The target was a RimJ/RimL family protein N-acetyltransferase from Arcanobacterium phocae. The site spanned helices, strands and loops, combining aromatic side chains with acidic and basic patches. The binder was an antibody Fv, with its heavy chain (HC) and light chain (LC) each numbered sequentially. All structures and binding effects described here were predicted, and none was measured.

Target sequence: MVFVRKFVQADAPAILAAFHSDPDMKRQGNVSTLEEARRYIRQFTDSDSMDAWVVDCDGRAVGLVGVSFDRENRNGWFFYWMSAEYRGRGWTSIAARTIANWALSEGGMERLELGYRVNNPQSAFVAHAAGFIREGLERSKFFSKWSAYRC

Starting design: VH: EVQLVESGGGLVKPGGSLRLSCAASGFGFSYFGMHWVRQTPEKRLEWVATINSRGNKTYFPDSVKGRFTISRDNAKNSLYLQMNSLRAEDTAVYYCAREGKGRFGGFSKLMDVWGQGTTVTVSS VL: DIVMTQTPLSLSVTPGQPASISCKSSQRLLYLEIVTLLNWYLQKPGQSPQLLIYYALYRFSGVPDRFSGSGSGTDFTLKISRVEAEDVGVYYCMQDLEFPLTFGGGTKVEIK

A model of the two together, with the target as the first chain:
């Protein structure tokens, strides 16, 4: 069964495994040890300005969807990733749509933003499925920028 | 205008205590995390403490953990640093700094507003 | 802890000429595939530090466009395309990927 839930520290082995699943996961952070995985989880569980949800597959954390909030301006930065072996199943899109809808309603944001590197069509598909509209490219920084708005 | 003003520095003997204050104005203080950063006589910058916007999470380097306490009063727009068991190596100019939002929200702990600093000298 | 190493320790620059400051980190600072958690500060003589660059690449509000940041791994550069008298001071890089937050040792920029 696949659903979204908050992190627990018991997720640390699965987070470590996700970071080892593909060399490109190094772009998501530096997680090479179990203690680094615990620290990765604490950055979300200890934060006032970020919320993150794991994508849970049969009790195992296989992906992440999160929002970094600027509550004064009611603007959020949306981010997500999926472990390599679990990509392409539509799970990230469903999770991202759920969290984006929450953030733009009960989450109190008026606008969400996200970006990803330009050669990433899976991230483009997820952004579209979650209700984001592409706003442009920042070629000097090699990423595509998207936005979603309340109502 | 956004402003931070530190106070409470002074001369103190080793083993002594001192309480620094930082008065904030011109912005919604309760929306922002805050930091203390010190500058040693050798001009090195050292991070000293962080407190989140609500005041319920605090962080310290090992060099001051257990001796320093950071707190805030959001109703008074004030940030505090309680320094106990002071040592000569704690001699520095102490700055308070606001954690800014940047272009993409709260991933960074960038420090976009700094106070003028208050000097702490720990000497026999 | 992430160690930040700045070079050179000091620079003497003729006004109007470019300057370049290096900062190296002991770990990669790239986060969430998009942002690099490195900041640059300037401390002018007699003043507190002021933010110049965040996310390695982004000028903070009000910072002149002669300042630019680059780098994305462990090697970062701050460039000043044409140094002016007001640019003198000590430049610090800082990583904010993880606690403890750590600064480079500083690079003093002077006019000759």
């Amino acid at each position: 069964m696949v659903f979204v839930r908050k992190f627990v520290q018991a997720d640390a082995p699965a987070i470590l495994a996700a970071f080892h699943s593909d060399p490109d996961m190094k772009r998501q952070g530096n997680v090479s040890t179990l203690e680094e995985a615990r620290r990765y989880i604490r950055q979300f569980t200890d934060s006032d300005s970020m919320d993150a949800w794991v994508v849970d597959c049969d009790g195992r954390a296989v992906g992440l969807v999160g929002v970094s909030f600027d509550r004064e301006n009611r603007n959020g930065w949306f981010f997500y990733w999926m472990s390599a072996e679990y990509r392409g199943r539509g799970w990230t899109s469903i999770a991202a749509r759920t969290i984006a809808n929450w953030a733009l309603s009960e989450g109190g944001m008026e606008r969400l933003e996200l970006g990803y590197r330009v050669n990433n069509p899976q991230s483009a598909f997820v952004a579209h499925a979650a209700g984001f509209i592409r706003e442009g490219l920042e070629r000097s920084k090699f990423f595509s920028k998207w936005s979603a708005y309340r109502c | 205008e956004v402003q931070l003003v530190e106070s409470g520095g002074g001369l103190v003997k080793p083993g002594g205590s001192l309480r620094l204050s930082c008065a904030a104005s011109g912005f919604g203080f309760s929306y922002f995390g805050m930091h203390w950063v010190r500058q040693t006589p050798e001009k090195r910058l050292e991070w000293v403490a962080t407190i989140n916007s609500r005041g319920n999470k605090t962080y310290f380097p090992d060099s001051v953990k257990g001796r320093f306490t950071i707190s805030r009063d959001n109703a008074k727009n004030s940030l505090y640093l309680q320094m106990n068991s002071l040592r000569a190596e704690d001699t520095a100019v102490y700055y308070c700094a606001r954690e800014g939002k940047g272009r993409f929200g709260g991933f960074s702990k960038l420090m976009d507003v700094w106070g003028q600093g208050t000097t702490v000298t720990v000497s026999s | 802890d992430i160690v930040m190493t700045q070079t050179p320790l000091s620079l003497s620059v003729t006004p109007g000429q470019p300057a370049s400051i290096s900062c190296k980190s002991s770990q990669r600072l790239l986060y969430l595939e998009i942002v690099t958690l490195l900041n640059w500060y300037l401390q002018k003589p007699g003043q507190s530090p002021q933010l110049l660059i965040y996310y390695a690449l982004y000028r903070f509000s009000g910072v002149p466009d002669r300042f630019s940041g680059s780098g994305s791994g462990t090697d970062f550069t701050l460039k000043i395309s044409r140094v002016e008298a007001e640019d003198v001071g000590v430049y610090y890089c800082m990583q904010d990927l993880e606690f403890p937050l750590t600064f480079g040792g500083g690079t003093k920029v002077e006019i000759k």

## Design 1: HC F104Y

HC F104Y was predicted to be tolerated, performing about as well as the start. Phenylalanine lay against target W77 and F143, whereas tyrosine kept only W77. The added hydroxyl brought no evident benefit, and the start remained the best design so far.

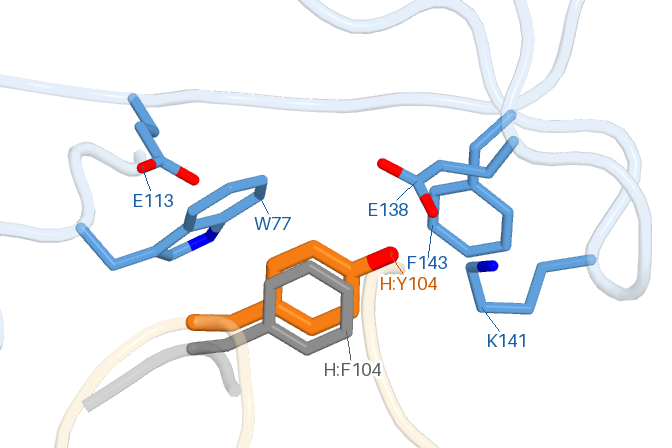
HC F104Y near target W77 and F143, with the old side chain in gray, the new one in orange and target residues in blue. Throughout, dashed lines are the polar contacts of just the one model drawn; only those that persist from model to model count as bonds in the text.

## Design 2: HC Y31F and HC R54K

Together, HC Y31F and HC R54K were predicted to be neutral and were not kept. HC F31 still rested on target R71 and E72, suggesting that the hydroxyl was dispensable. HC K54 only grazed target D48, losing the arginine residue's packing and backbone hydrogen bond, and the salt bridge from HC K57 to target D46 disappeared.

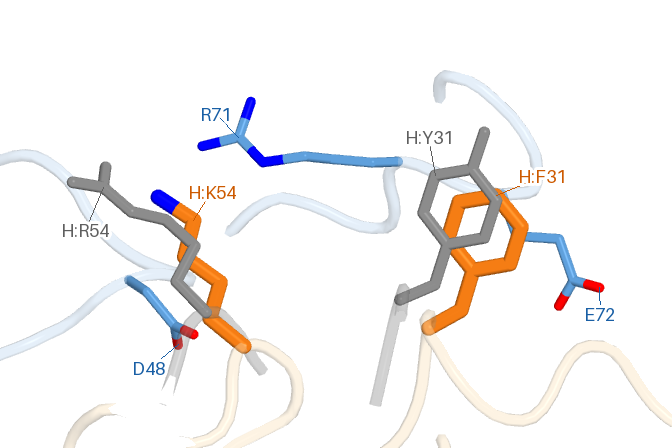
HC Y31F and HC R54K with target D48, R71 and E72.

## Design 3: LC E33F

The replacement LC E33F was predicted to be damaging and was dropped. Glutamate had lain against target R27 and R117 and hydrogen-bonded to Q28 and the R27 backbone. The variant could not be placed reliably, but an acid probably suited these arginines better than a bulky, uncharged ring.

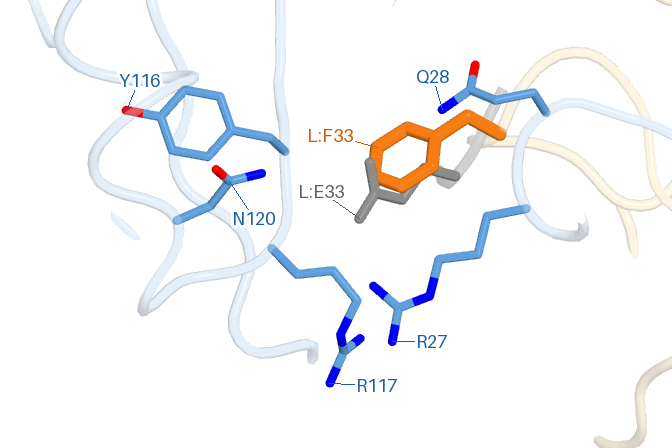
LC E33F beside target R27, Q28 and R117.

## Design 4: LC E98A

LC E98A was tolerated in the prediction, leaving the best design so far unchanged. Alanine gave up a salt bridge to target R39 and made no lasting contact, so that charge pair appeared to contribute little.

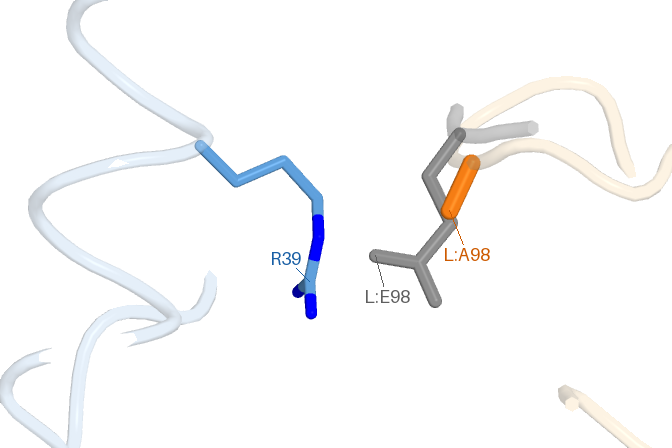
LC E98A with target R39.

## Design 5: HC R103A

A damaging effect was predicted for HC R103A, which was discarded. Arginine had formed a salt bridge with target E138 despite lying near the positive target K145. No dependable structure emerged for alanine, but the bridge plausibly outweighed the repulsion.

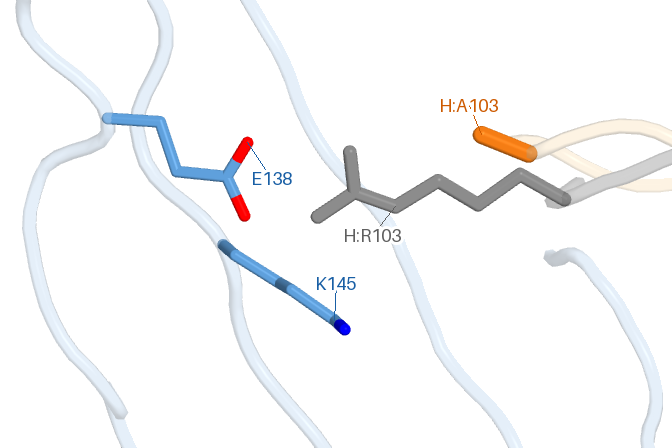
HC R103A with target E138 and K145.

## Design 6: LC Y58K

LC Y58K was predicted to be severely damaging and was not retained. Tyrosine had rested against target K141, so lysine may have brought two positive charges together. That explanation remained tentative because the variant's binding mode was uncertain.

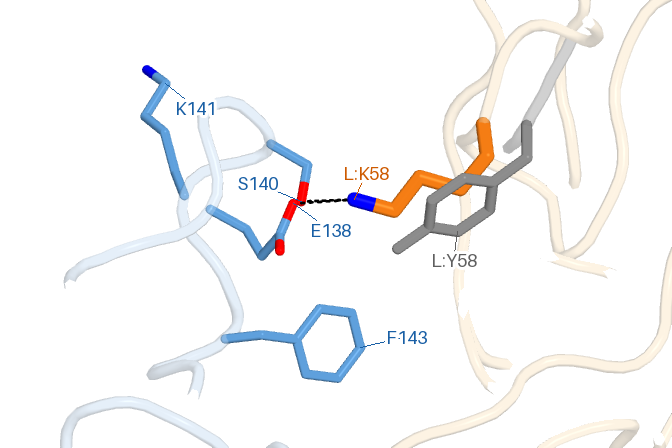
LC Y58K near target E138, K141 and F143.

## Design 7: LC I34F

LC I34F was predicted to be advantageous and became the best design so far. Isoleucine had touched target W77, while phenylalanine reached Y116, R117 and F143. The larger ring probably fitted well among these aromatic groups and the flat end of the arginine. Elsewhere, LC Q27 and the LC L97 backbone gained hydrogen bonds to target R39 and Q43, respectively, although HC K57 lost its salt bridge.

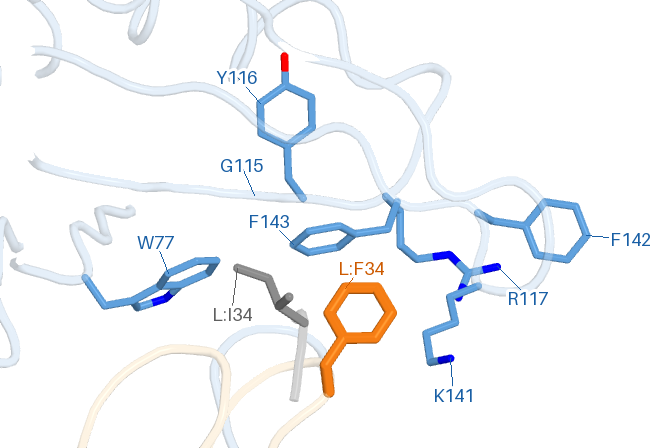
LC I34F among target W77, Y116, R117 and F143.

## Design 8: LC R28I

On this new background, LC R28I was predicted to be tolerated but was not adopted. Isoleucine stayed against target N30 while forfeiting arginine's hydrogen bonds to N30 and S32. Such bonds compete with water, which may explain their small net value.

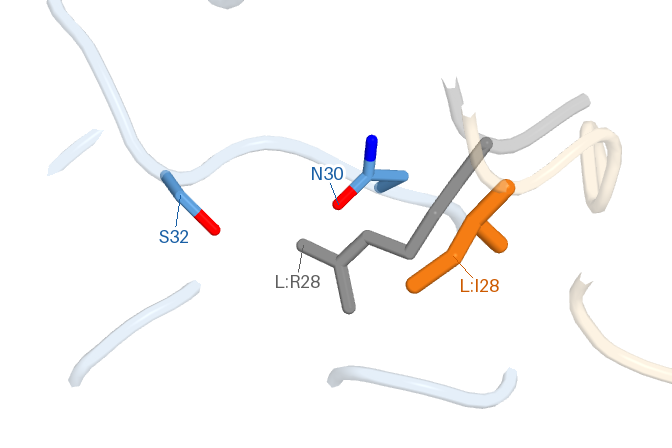
LC R28I beside target N30 and S32.

## Design 9: LC Y31F

The prediction for LC Y31F was advantageous, and it was carried forward with LC I34F. Tyrosine had contacted target Q43, whereas phenylalanine nestled among Y40, Q43, F44 and M50. Removing the hydroxyl likely let the ring enter this largely nonpolar patch without burying a polar group. The HC F104 backbone also gained a hydrogen bond to target S68, while LC E33 lost its packing against target R117.

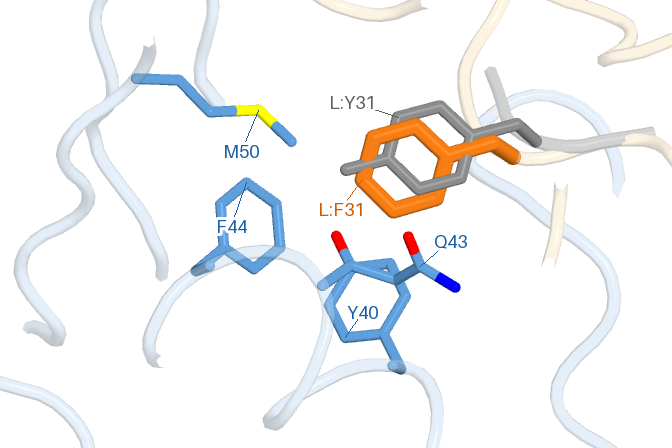
LC Y31F with target Y40, Q43, F44 and M50.

## Design 10: HC Y31G and HC F107H

Combining HC Y31G with HC F107H was predicted to be severely damaging, and neither was kept. Glycine lost the tyrosine's contacts with target R71 and E72. Histidine retained target S68 but lost M50, W77 and F79, a hydrophobic cluster that presumably preferred the less polar phenylalanine. Hydrogen bonds to target D48, S68 and E72 also vanished. The cost could not be assigned to either replacement alone.

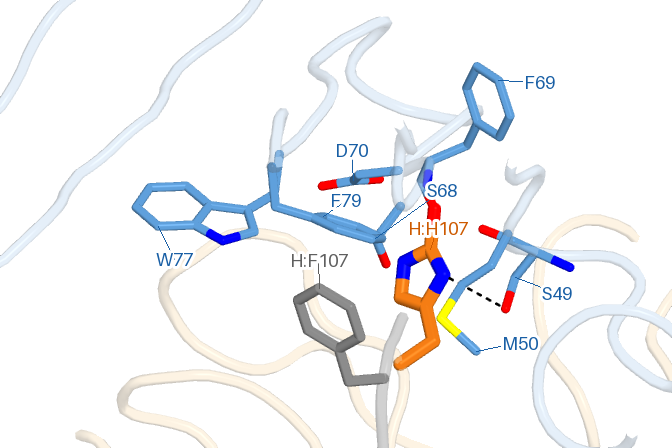
HC F107H among target M50, S68, W77 and F79.

## Design 11: LC L30I

LC L30I was predicted to be neutral and was set aside. Leucine had touched target G29, and isoleucine added contacts with R27 and N30, including a hydrogen bond between its backbone and that of N30. These contacts did not explain the absence of a gain.

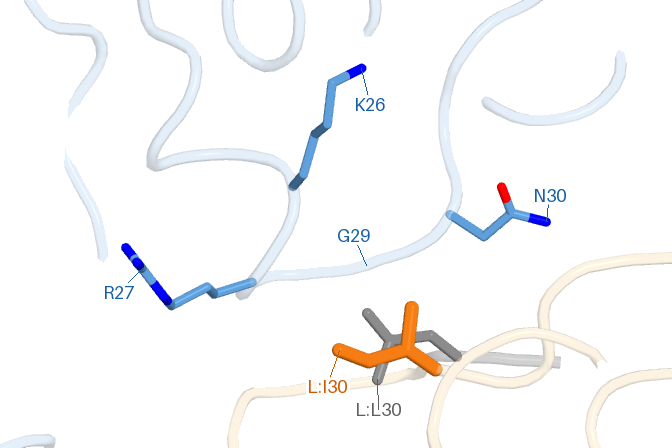
LC L30I alongside target R27, G29 and N30.

## Design 12: HC N52Q and LC L57S

The pair HC N52Q and LC L57S was predicted to be advantageous, and both entered the best design so far. Glutamine preserved asparagine's contact with target D48 and, being one methylene longer, reached the backbone of D46 and S47 to form hydrogen bonds. HC Y59 gained a hydrogen bond to target D46 and LC E33 regained target R117, although HC E99 now lay near the similarly charged target D48. Neither residue at LC position 57 made persistent contact. Glutamine was thus the likelier contributor, but it was not tested alone.

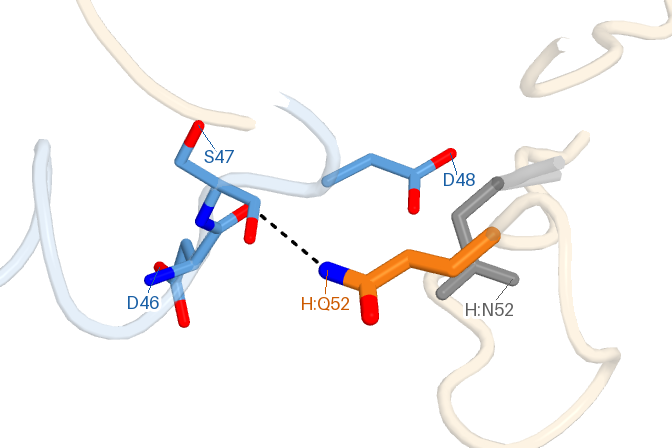
HC N52Q with target D46, S47 and D48.

## Design 13: HC E99Y

HC E99Y was predicted to be damaging and was left out. It removed the apparent repulsion with target D48, but tyrosine found no stable partner, and the hydrogen bond from HC Y59 moved to the backbone of target D46. The contacts did not clearly account for the decline.

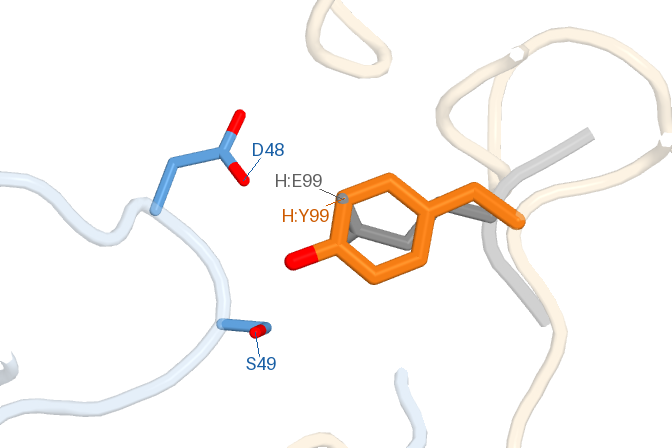
HC E99Y near target D48 and S49.

## Design 14: HC K57F and LC L32F

Introduced together, HC K57F and LC L32F were damaging in the prediction and were dropped. HC F57 traded lysine's hydrogen bond to the target T45 backbone for packing against D46 and S47, and HC Y59 lost its hold on D46. LC F32 kept leucine's contact with target F79 and added Q28. A nonpolar ring may have suited the acidic D46 region poorly, despite new HC contacts with target D48, but the two effects were not separated.

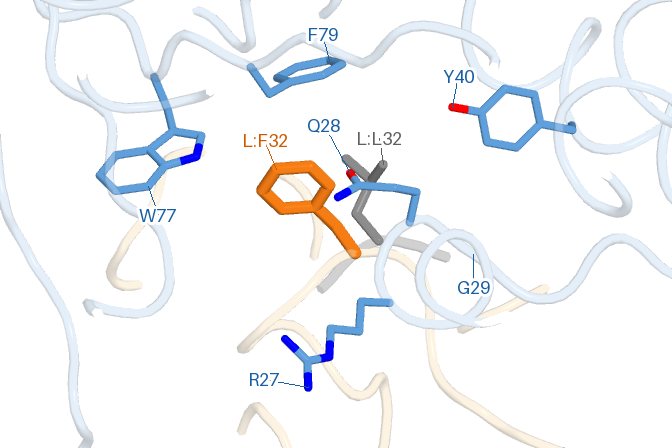
LC L32F near target Q28, W77 and F79.

## Design 15: HC G106A

For HC G106A the predicted effect was damaging, so glycine stayed. Alanine preserved backbone hydrogen bonds to target S49 and S68 but lost the one to F69, and neighboring HC F104 and HC F107 lost theirs to S68. The added methyl probably crowded or reshaped a loop that lay close against the target strand.

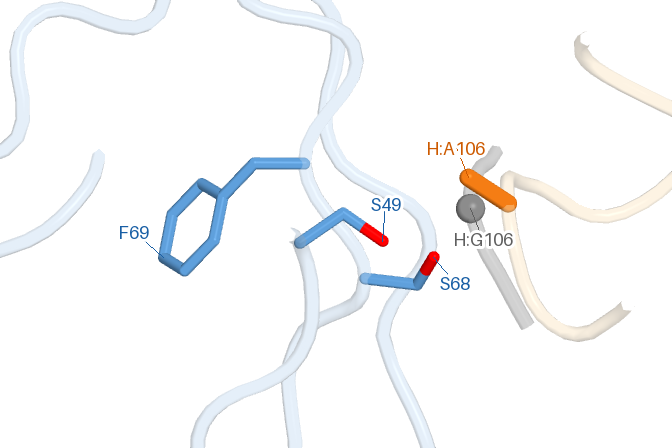
HC G106A beside target S49, S68 and F69.

## Design 16: HC S53H and LC Y58E

HC S53H with LC Y58E was predicted to be tolerated, without displacing the best design so far. Histidine kept serine's hydrogen bonds to target D48 and added packing against D48 and R71. Glutamate formed a salt bridge with target K141, which tyrosine had by then only brushed, consistent with the charge explanation for LC Y58K. New hydrogen bonds to target S49 also appeared, but the gains may have been offset as HC G106 lost its bond to S49 and HC K101 approached the positive target R71.

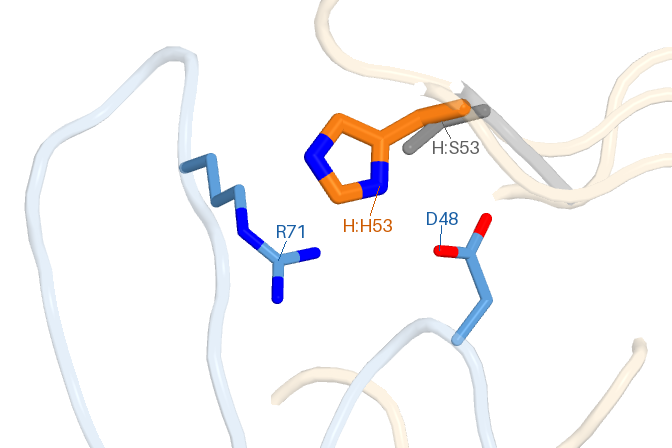
HC S53H with target D48 and R71.

## Design 17: LC L32F and LC F99Q

LC L32F and LC F99Q were jointly predicted to be tolerated and were not carried forward. LC F32 again added target Q28 to its F79 contact, while LC Q99 gave up a marginal contact with target D46. HC Y59 lost its hydrogen bond to D46. The result pointed toward HC K57F as the liability in design 14, without proving it.

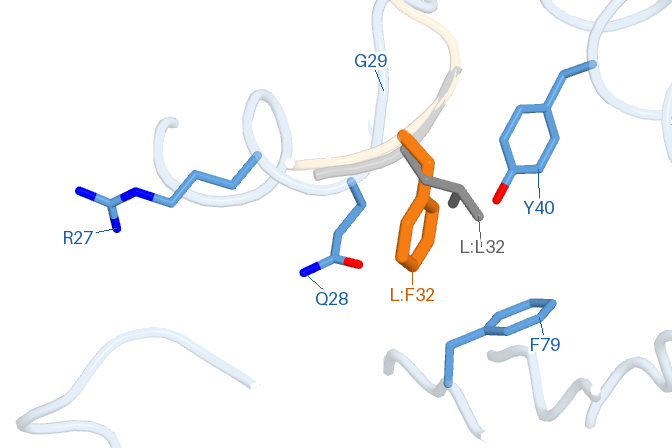
LC L32F with target Q28, Y40 and F79.

## The final design and the target's preferences

The best design overall was design 12, which carried HC N52Q, LC Y31F, LC I34F and LC L57S. It was predicted to be far better than the start, and its interface was modelled with confidence.

Final design: VH: EVQLVESGGGLVKPGGSLRLSCAASGFGFSYFGMHWVRQTPEKRLEWVATIQSRGNKTYFPDSVKGRFTISRDNAKNSLYLQMNSLRAEDTAVYYCAREGKGRFGGFSKLMDVWGQGTTVTVSS VL: DIVMTQTPLSLSVTPGQPASISCKSSQRLLFLEFVTLLNWYLQKPGQSPQLLIYYASYRFSGVPDRFSGSGSGTDFTLKISRVEAEDVGVYYCMQDLEFPLTFGGGTKVEIK

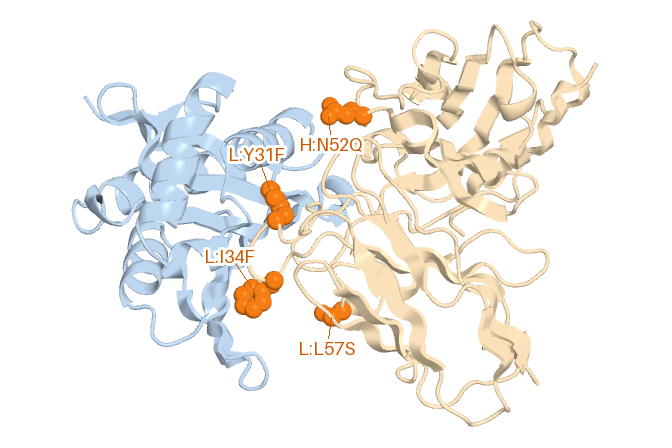
The whole final complex, with the target in pale blue, the binder in pale orange and side chains that differ from the start as orange spheres.

The predictions favored nonpolar rings against the target's hydrophobic patches. The clearest cases were LC F31 against target Y40, F44 and M50, and LC F34 against target R117 and F143. HC F107 covered target M50, W77 and F79, and HC Y31 lay against target R71 and E72, although their removal was tested only jointly. Either phenylalanine or tyrosine appeared acceptable at HC positions 31 and 104.

Around these rings, the predictions favored matched polar groups: arginine at HC 103 for target E138, glutamate at LC 33 for target R27 and R117, and probably glutamine at HC 52 for the backbone of target D46 and S47. Glycine was preferred at HC 106, where the loop hydrogen-bonded to the target strand.

The predictions argued against lysine at LC 58 near target K141, and against aromatic replacements at LC 33, HC 99 and probably HC 57. LC positions 28, 30 and 98 were more permissive. Extra contacts or the removal of a nearby like charge did not by themselves improve predicted binding, which seemed to depend on each side chain suiting the size and polarity of its own patch.